# A minibinder for spore germination protein XC

The target is spore germination protein XC from Anoxybacillus.

Target sequence: MLIYSKKEKPMLKMDGVCFLHRYNKQACIPRRQLDGLRWVTKGTERTPIYIQPNGKMIGTLVVRGPKASVSYEIKDGRPVFTVDVQATGSIIELLKNMPEKQIIEYATKTVKKEIEDLFQLGVKEGIDTLQLSNALYRQNVNDWPKYTTNGLVPLTKDTLGKINVKLSIDTYRKSKK

Starting binder: MTKEEIRRRLEEAARESGVRVTEEELERLVELIAKAGGPEGIEVFQPDPDAPLSLIVALRRER

A model of the two together, with the target as the first chain:
């Protein structure tokens, strides 16, 4: 009997994330509400988007190394942020013909919705889930203290202005006719 | 997992990641994690090491 075999230990999976803002608020968010985090967190290597236009899966787009950047402008005395996501993906086992343009539109909509939902959850919980305050801190040390309270930008529905997604497909696996 | 075990694992995870966590922050995190239902694994990250405004604590569980 092998009581201590590490090769036989179950693999641990992410179950949730707690955000802690120094000098401010914290909250824990369960995994099912964190889909958008994969697009804005450094280190996401591979992540699937399941192509299910009518609820039935017809394929998988495996996105590699998504990269996000955050920019802002000051409107009416407050910062309004833009999130830009760039990513490249490969289609795996497309079971039904779908033009590449439609796959990109579907995946773009998915990425935008996941980020938007994560942001709106952050507004509800008082949590900067997209780390927008870090963008001010990094980009303009003079703007940061002007537009933050205890290190946190205002978190209202208007704080996130745009989410732009540039997604390309560089590998396409053909199904037989 | 007890609050004492959660605290110990948080301290260990912060040390391994080179992340400083204040006593007050530890106490708040322990309460939150206990309320969320004791995990089986805890990792600590800074989402931006050049702008240390926040921490992310990943909670892991056996599938």
């Amino acid at each position: 009997m092998l009581i201590y075999s590490k090769k036989e230990k179950p693999m641990l999976k992410m179950d949730g994330v707690c955000f802690l803002h120094r000098y401010n608020k914290q909250a824990c968010i369960p995994r099912r509400q964190l889909d958008g985090l994969r697009w804005v967190t450094k280190g996401t290597e591979r992540t699937p988007i399941y192509i299910q236009p009518n609820g039935k899966m017809i394929g998988t787009l495996v996105v590699r190394g998504p990269k996000a950047s955050v920019s802002y402008e000051i409107k009416d005395g407050r910062p309004v942020f833009t999130v830009d996501v760039q990513a490249t993906g490969s289609i795996i086992e497309l079971l039904k013909n779908m033009p590449e343009k439609q796959i990109i539109e579907y995946a773009t909509k998915t990425v935008k919705k996941e980020i938007e939902d994560l942001f709106q959850l952050g507004v509800k919980e008082g949590i900067d889930t997209l780390q927008l305050s870090n963008a001010l801190y990094r980009q303009n040390v003079n703007d940061w203290p002007k537009y933050t309270t205890n290190g946190l930008v205002p978190l209202t529905k208007d704080t996130l202005g745009k989410i732009n997604v540039k997604l390309s497909i560089d590998t396409y696996r053909k199904s037989k006719k | 997992m007890t609050k004492e075990e959660i605290r110990r694992r948080l301290e260990e995870a912060a040390r391994e990641s080179g992340v400083r966590v204040t006593e007050e922050e530890l106490e708040r995190l322990v309460e939150l994690i206990a309320k969320a239902g004791g995990p089986e694994g805890i990792e600590v990250f800074q989402p931006d090491p050049d702008a240390p405004l926040s921490l992310i604590v990943a909670l892991r569980r056996e599938r």

All structures and binding outcomes described here come from a predictive model, not from experiments.

## Helix 2 and the flanking positions

The first variant, T22→W/E40→I, comes out far behind the starting design in the prediction. Binder loop residue T22 has no lasting contact with the target, while the tryptophan reaches target R22 and Y23. In strand 1, the isoleucine gives up the faint contact of E40 with target L12, and binder R28 loses its hydrogen bond to target Q26. Either mutation could be responsible, and the starting design remains the reference against which variants are compared.

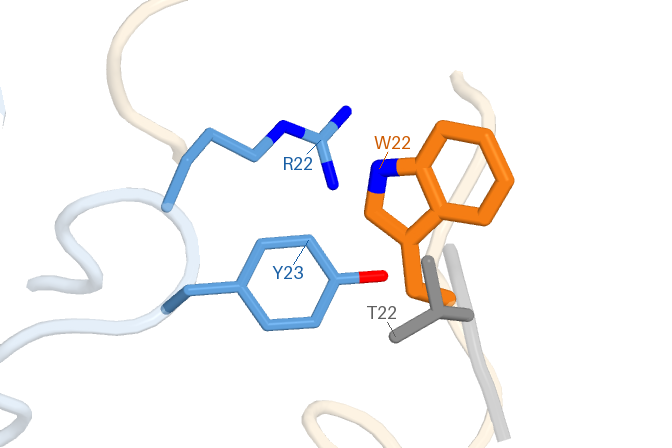
T22→W beside target R22 and Y23, with the old side chain in gray, the new one in orange and target residues in blue. Throughout, dashed lines are the polar contacts of just the one model drawn; the text follows the consensus of the predictions, so the two can differ.

E25→D/R63→Q ranks better and becomes the reference. In helix 2, the shorter aspartate keeps the salt bridge to target R22 but draws back from L20, while the glutamine at the binder's C-terminus only grazes target K13. Binder R28 now lies against target L20 and hydrogen-bonds to the H21 backbone, and the backbone of binder P52 bonds to target R22, though some loop contacts with target S133 and N134 fade. The shorter acid may leave room for R28, or removing a positive charge near K13 may help; the pair does not separate these ideas.

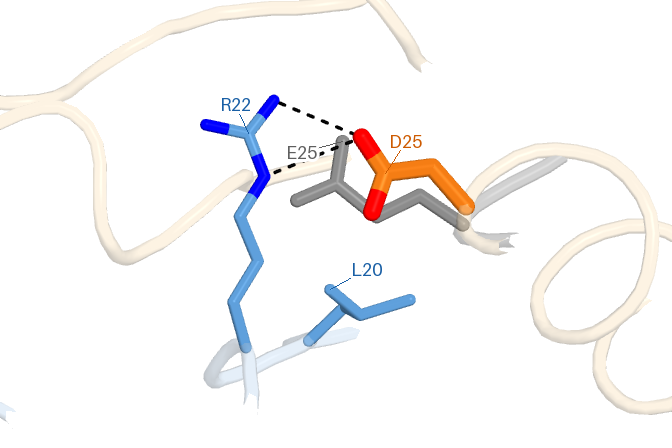
E25→D with target L20 and R22.

Computed binding goes up again with L32→V, which is carried forward alongside the previous pair. The valine, also in helix 2, touches the same target residues as the leucine: C18, Q26, A27 and C28. Binder R28 gains a hydrogen bond to the target R22 backbone and binder D50 a salt bridge to target R138, while binder S54 loses a hydrogen bond to target H21. A smaller hydrophobic side chain plausibly lets the helix settle more comfortably onto the target's strands.

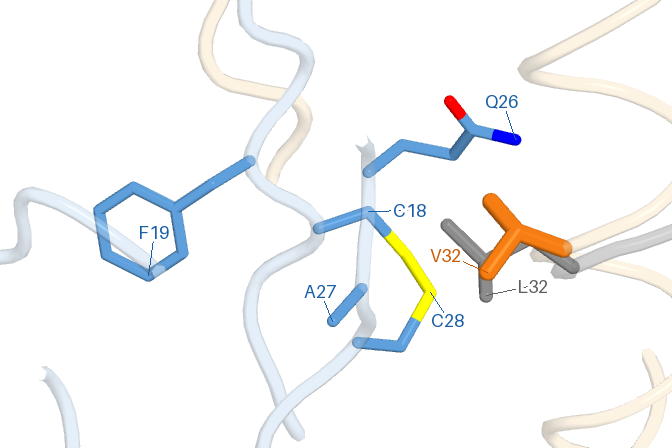
L32→V among target C18, F19, Q26, A27 and C28.

## Strand 2 and its partner strand

S54→F ranks worse than the reference. The serine, at the start of binder strand 2, rests against target H21 and hydrogen-bonds to Q131. Phenylalanine keeps the H21 contact and reaches S133 but cannot make that bond. Binder R28 also lets go of the target R22 backbone, and binder V32 of target C18, suggesting that the ring nudges the binder out of place.

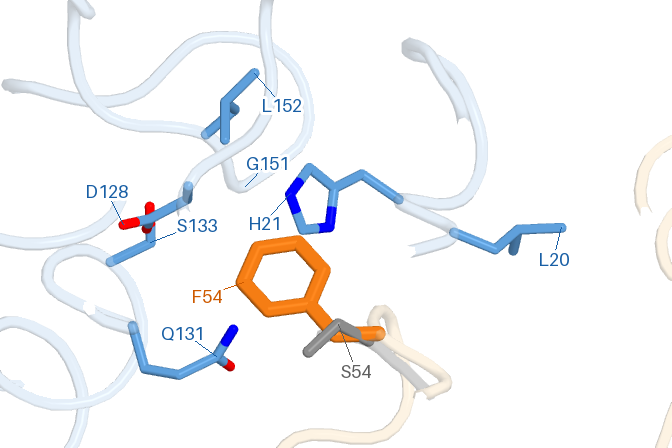
S54→F near target H21, Q131 and S133.

L55→I/E62→P leaves the prediction essentially level and is not kept. Like the leucine, binder I55 pairs its backbone with target L20 and leans on L20 and R22. Near the C-terminus, the proline touches target L12 where the glutamate touches P10, an exchange with no evident net effect.

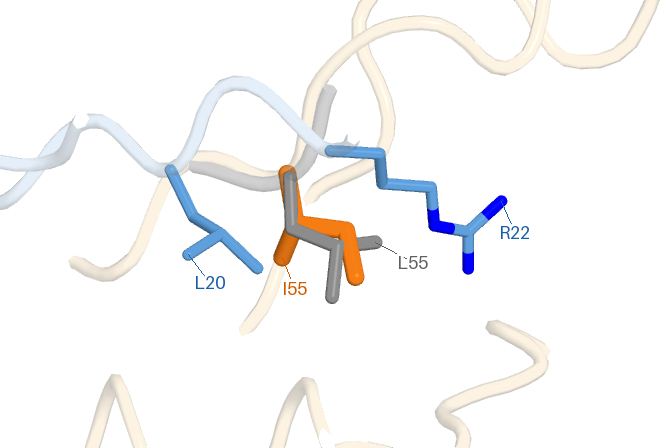
L55→I, from L55→I/E62→P, with target L20 and R22.

With L55→I/A58→Y, computed binding drops sharply. The model cannot place this binder reliably, so there are no new contacts to read. In the reference, binder A58 only brushes target G16 and V17, in the middle of the paired strands. The bulky tyrosine is the likelier cause, since I55 is tolerated in the previous variant.

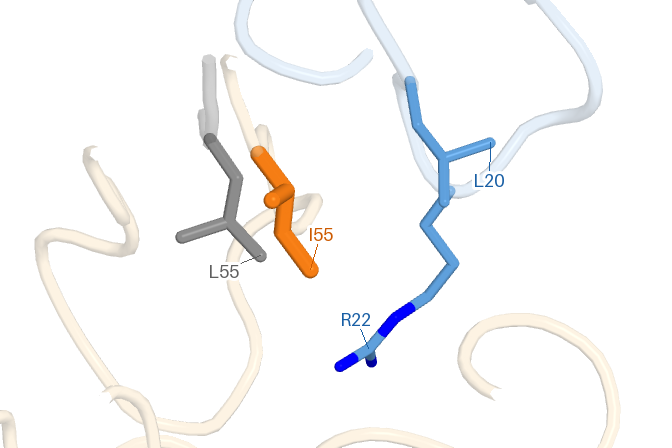
L55→I, from L55→I/A58→Y, beside target L20 and R22.

S54→F/L55→I falls behind in the prediction. Binder F54 again trades the hydrogen bond to target Q131 for contact with S133, while I55 keeps its backbone pairing with target L20 but no longer touches R22. The losses elsewhere match those of S54→F alone, which points to the phenylalanine.

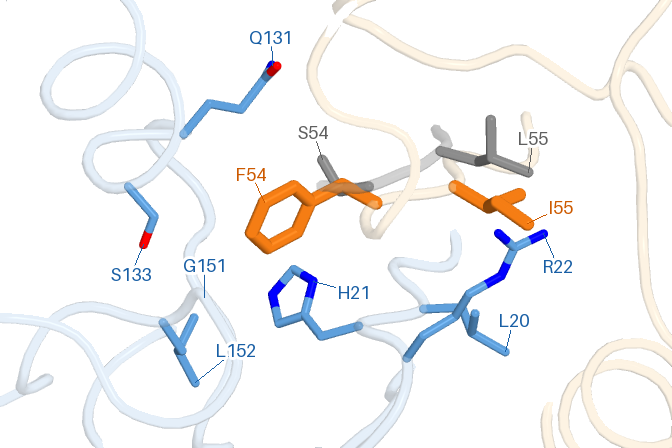
S54→F/L55→I with target L20, H21, R22, Q131 and S133.

On its own, A58→Y is expected to hurt. The tyrosine makes real contact with target M14 and V17, where the alanine hardly engages. However, the links from binder R28, V32 and D50 to the target's R22 backbone, C18 and R138, respectively, all disappear. Fitting a large side chain here seems to strain the rest of the interface.

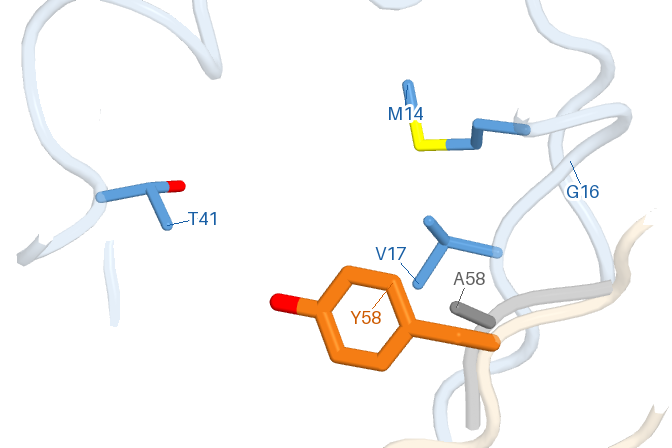
A58→Y near target M14, G16 and V17.

R60→F also ranks worse. Both side chains lie along target L12, K13 and M14, so the local contacts do not explain the result. Farther away, binder R28 loses its bond to the target R22 backbone, and binder A51 and P52 slip off target N134 and Y137. The flexible, charged arginine may suit this end of strand 2 better than a rigid ring.

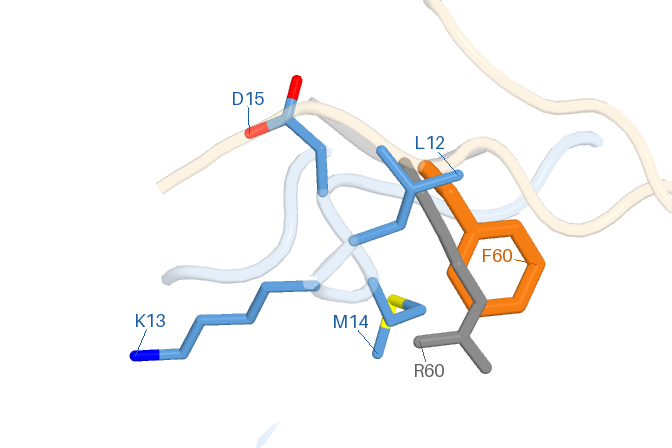
R60→F alongside target L12, K13, M14 and D15.

## The loop at target R138 and the binder's strands

Computed binding goes down with D50→E. In the binder loop leading into strand 2, the longer glutamate keeps the salt bridge to target R138 and also rests against that residue. Binder L53 loses target Y137, and the contacts of binder R28 with the target R22 backbone and of V32 with C18 lapse again. The extra length may shift the loop, though the preserved charge pair makes this a tentative reading.

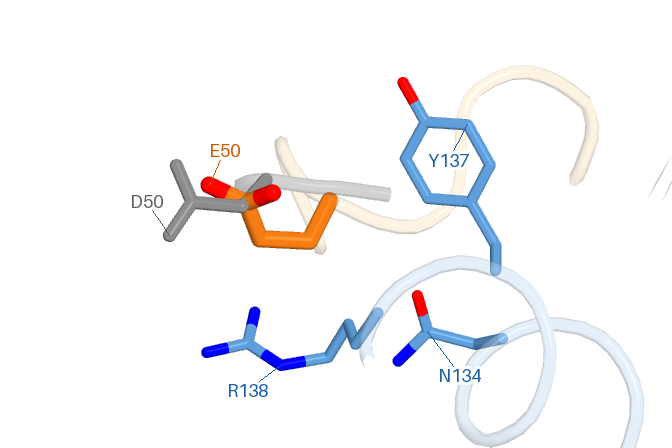
D50→E with target N134, Y137 and R138.

L55→I alone makes no real difference to the ranking, and the leucine stays. The backbone pairing with target L20 and the side-chain contacts with L20 and R22 all persist, so either of these similar hydrophobic residues appears to serve.

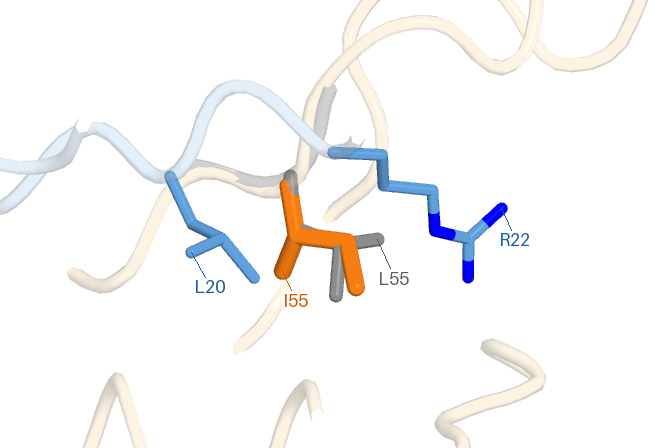
The single mutation L55→I against target L20 and R22.

For E40→D, the prediction is likewise unchanged, and the reference stands. Either acid in binder strand 1 only skims target L12, so shortening it alters little at the interface.

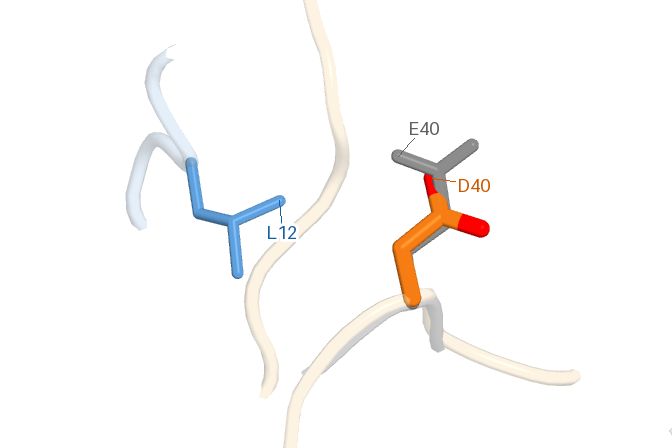
E40→D near target L12.

## Helix 2, the strands and the connecting loop

R28→W ranks far worse, and the model finds no dependable bound arrangement for it. In the reference, this helix 2 arginine lies across target L20 and Q26 and hydrogen-bonds to Q26 and to the backbone of H21, R22 and N24. Tryptophan has neither the reach nor the array of hydrogen-bond donors of an arginine, which probably explains the collapse.

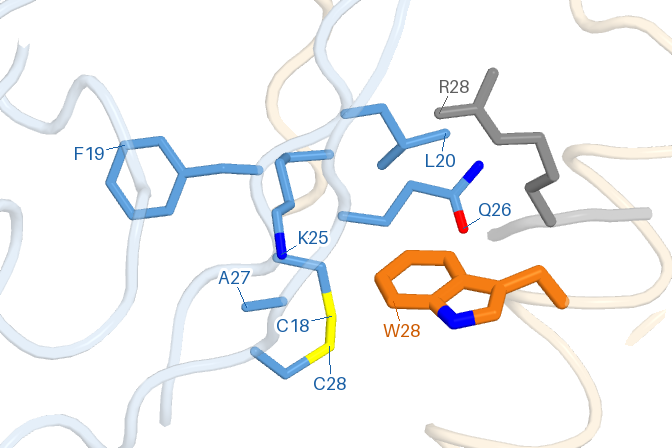
R28→W near target L20, K25, Q26 and A27.

L59→S/Q63→R is expected to hurt badly, and it too yields no trustworthy placement. Binder L59 pairs its backbone with target D15 and G16 and covers G16 and C18, while Q63 touches target K13. Serine removes that hydrophobic cover and is the more plausible cause, because the starting design binds in the model with R63. Neither mutation is tested alone, however.

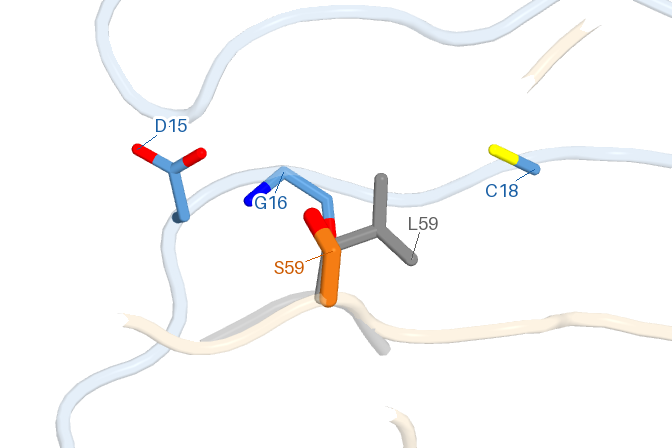
L59→S with target D15, G16 and C18.

D50→E/L55→I ranks about even with the reference and is not adopted. Binder E50 touches target R138, this time without a salt bridge, and I55 keeps the leucine's contacts with target L20 and R22. The contacts do not show why the pair escapes the penalty of D50→E alone, so any preference for aspartate is uncertain.

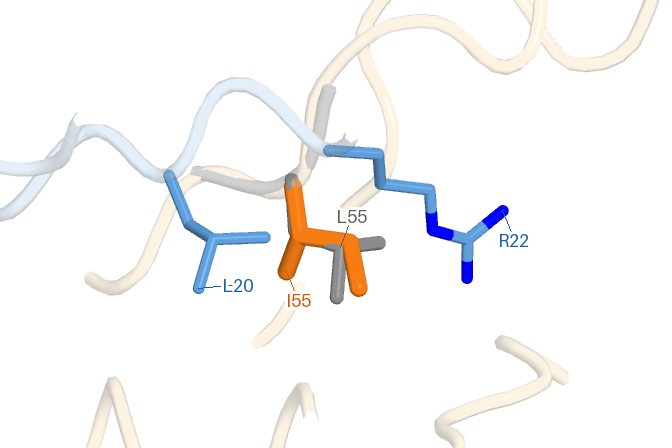
L55→I, from D50→E/L55→I, next to target L20 and R22.

A36→L/R61→Q lands far behind in the prediction. In strand 2, the glutamine still touches target D15 but loses the arginine's salt bridge to it and the backbone pairing with target K13. In helix 2, the leucine meets target C28 as the alanine does, but neighbouring binder V32 comes off target C18 and A27. A loosened strand end and a helix propped up by extra bulk could both contribute.

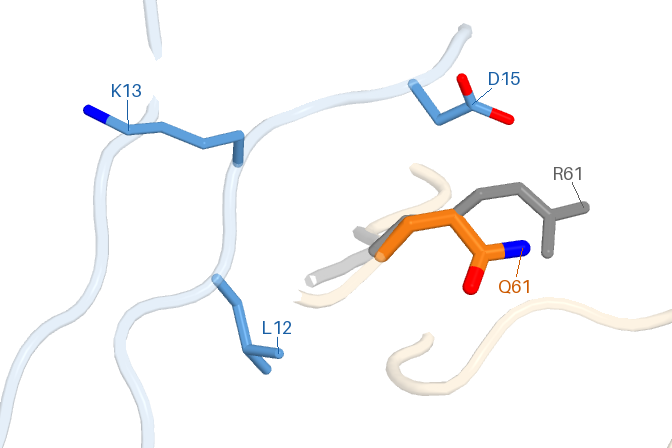
R61→Q with target L12, K13 and D15.

Computed binding falls steeply with F45→R. This strand 1 phenylalanine makes no sustained contact with the target, the arginine only approaches target T41 and K42, and binder L53 loses target Y137. Such small changes hardly account for the drop. The ring may support the binder's own fold, or the new positive charge may sit poorly near K42.

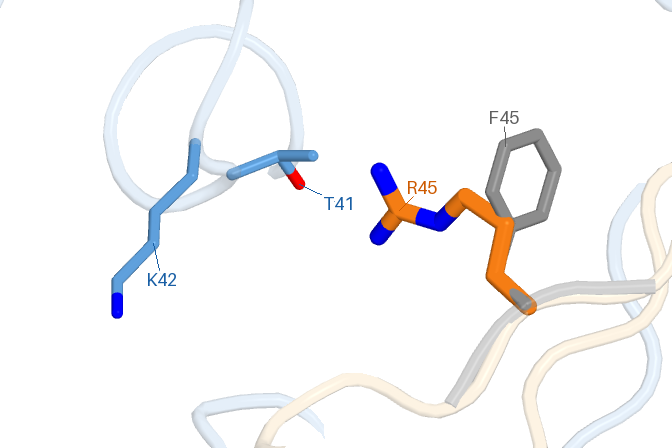
F45→R near target T41 and K42.

P47→G/R60→W ranks much worse. The glycine gives up the contact of binder P47 with target Q131 and probably makes the loop floppier, while the tryptophan touches target L12, K13 and M14 as the arginine does. Binder E43 gains a salt bridge to target K6, but binder D50 loses its bridge to R138 and R28 its bond to the target R22 backbone. The result echoes R60→F, although the blame cannot be divided between these mutations.

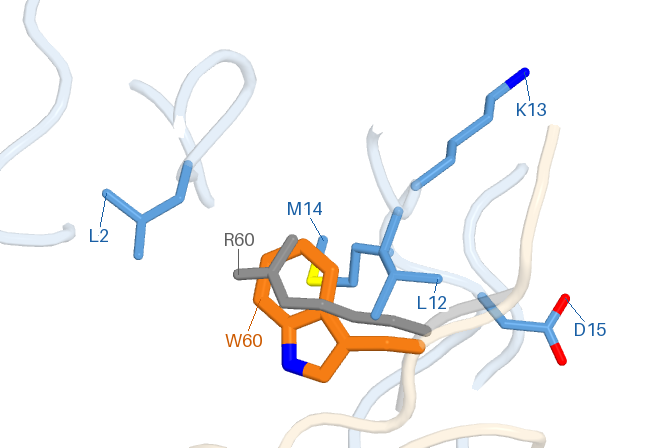
R60→W alongside target L12, K13, M14 and D15.

L53→V/A58→I comes out far behind in the prediction. In the reference, binder loop residue L53 pairs its backbone with target R22 and nestles among S133, N134, Y137 and W144. The valine instead sits by target H21 and D128, with a backbone hydrogen bond to N134. Binder I58 takes on the contacts with target D15, G16 and C18 that belong to L59 in the reference, suggesting that the strand has slipped by a residue. Either mutation might drive that slip.

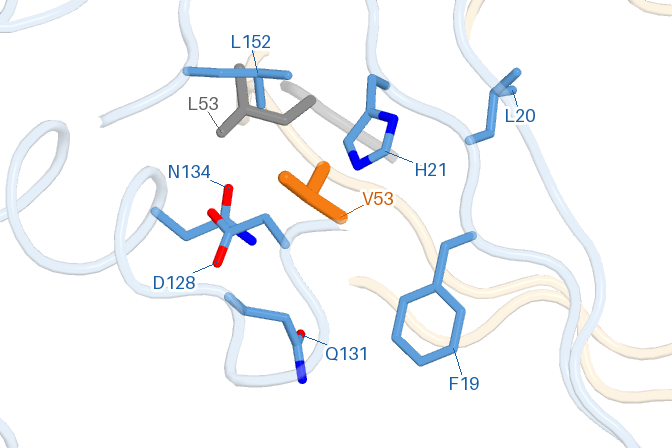
L53→V near target H21, D128, Q131 and N134, with the old binder superimposed on the new pose.

## The interface as a whole

The best design carries E25→D/L32→V/R63→Q. It ranks far better than the starting design, and its interface is predicted with confidence.

Final binder: MTKEEIRRRLEEAARESGVRVTEEDLERLVEVIAKAGGPEGIEVFQPDPDAPLSLIVALRREQ

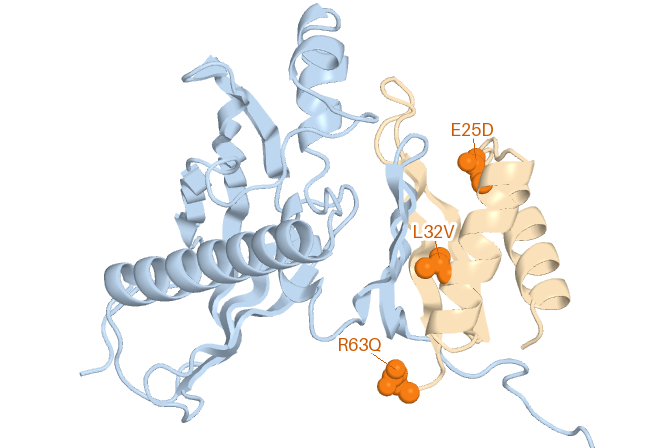
The final complex, with the target in pale blue, the binder in pale orange and the side chains that differ from the start as orange spheres.

The predictions favor a binder strand that pairs, through the backbone of positions 53, 55, 57, 59 and 61, with the target from R22 back to K13. Along it, they favor a small polar residue at 54 for target Q131, leucine or isoleucine at 55, a small residue at 58 and arginine at 60. Leucine at 53 for the target's Y137 and W144 patch, leucine at 59 over target G16 and C18, and arginine at 61 opposite target D15 also look worth keeping, though each is changed only in a pair.

On helix 2, the model prefers arginine at 28 to bond with the target's H21 to Q26 turn and a compact valine at 32 over target C18 and C28. The best design also has aspartate at 25 facing target R22, glutamine at 63, and acidic loop residues at 48 and 50 for target R138. Binder F45 is best retained despite its lack of target contact.

The main thing the predictions advise against is a large aromatic side chain at 28, 54, 58 or 60. Even where such a ring adds local contacts, it tends to cost others across the interface, and computed binding goes down.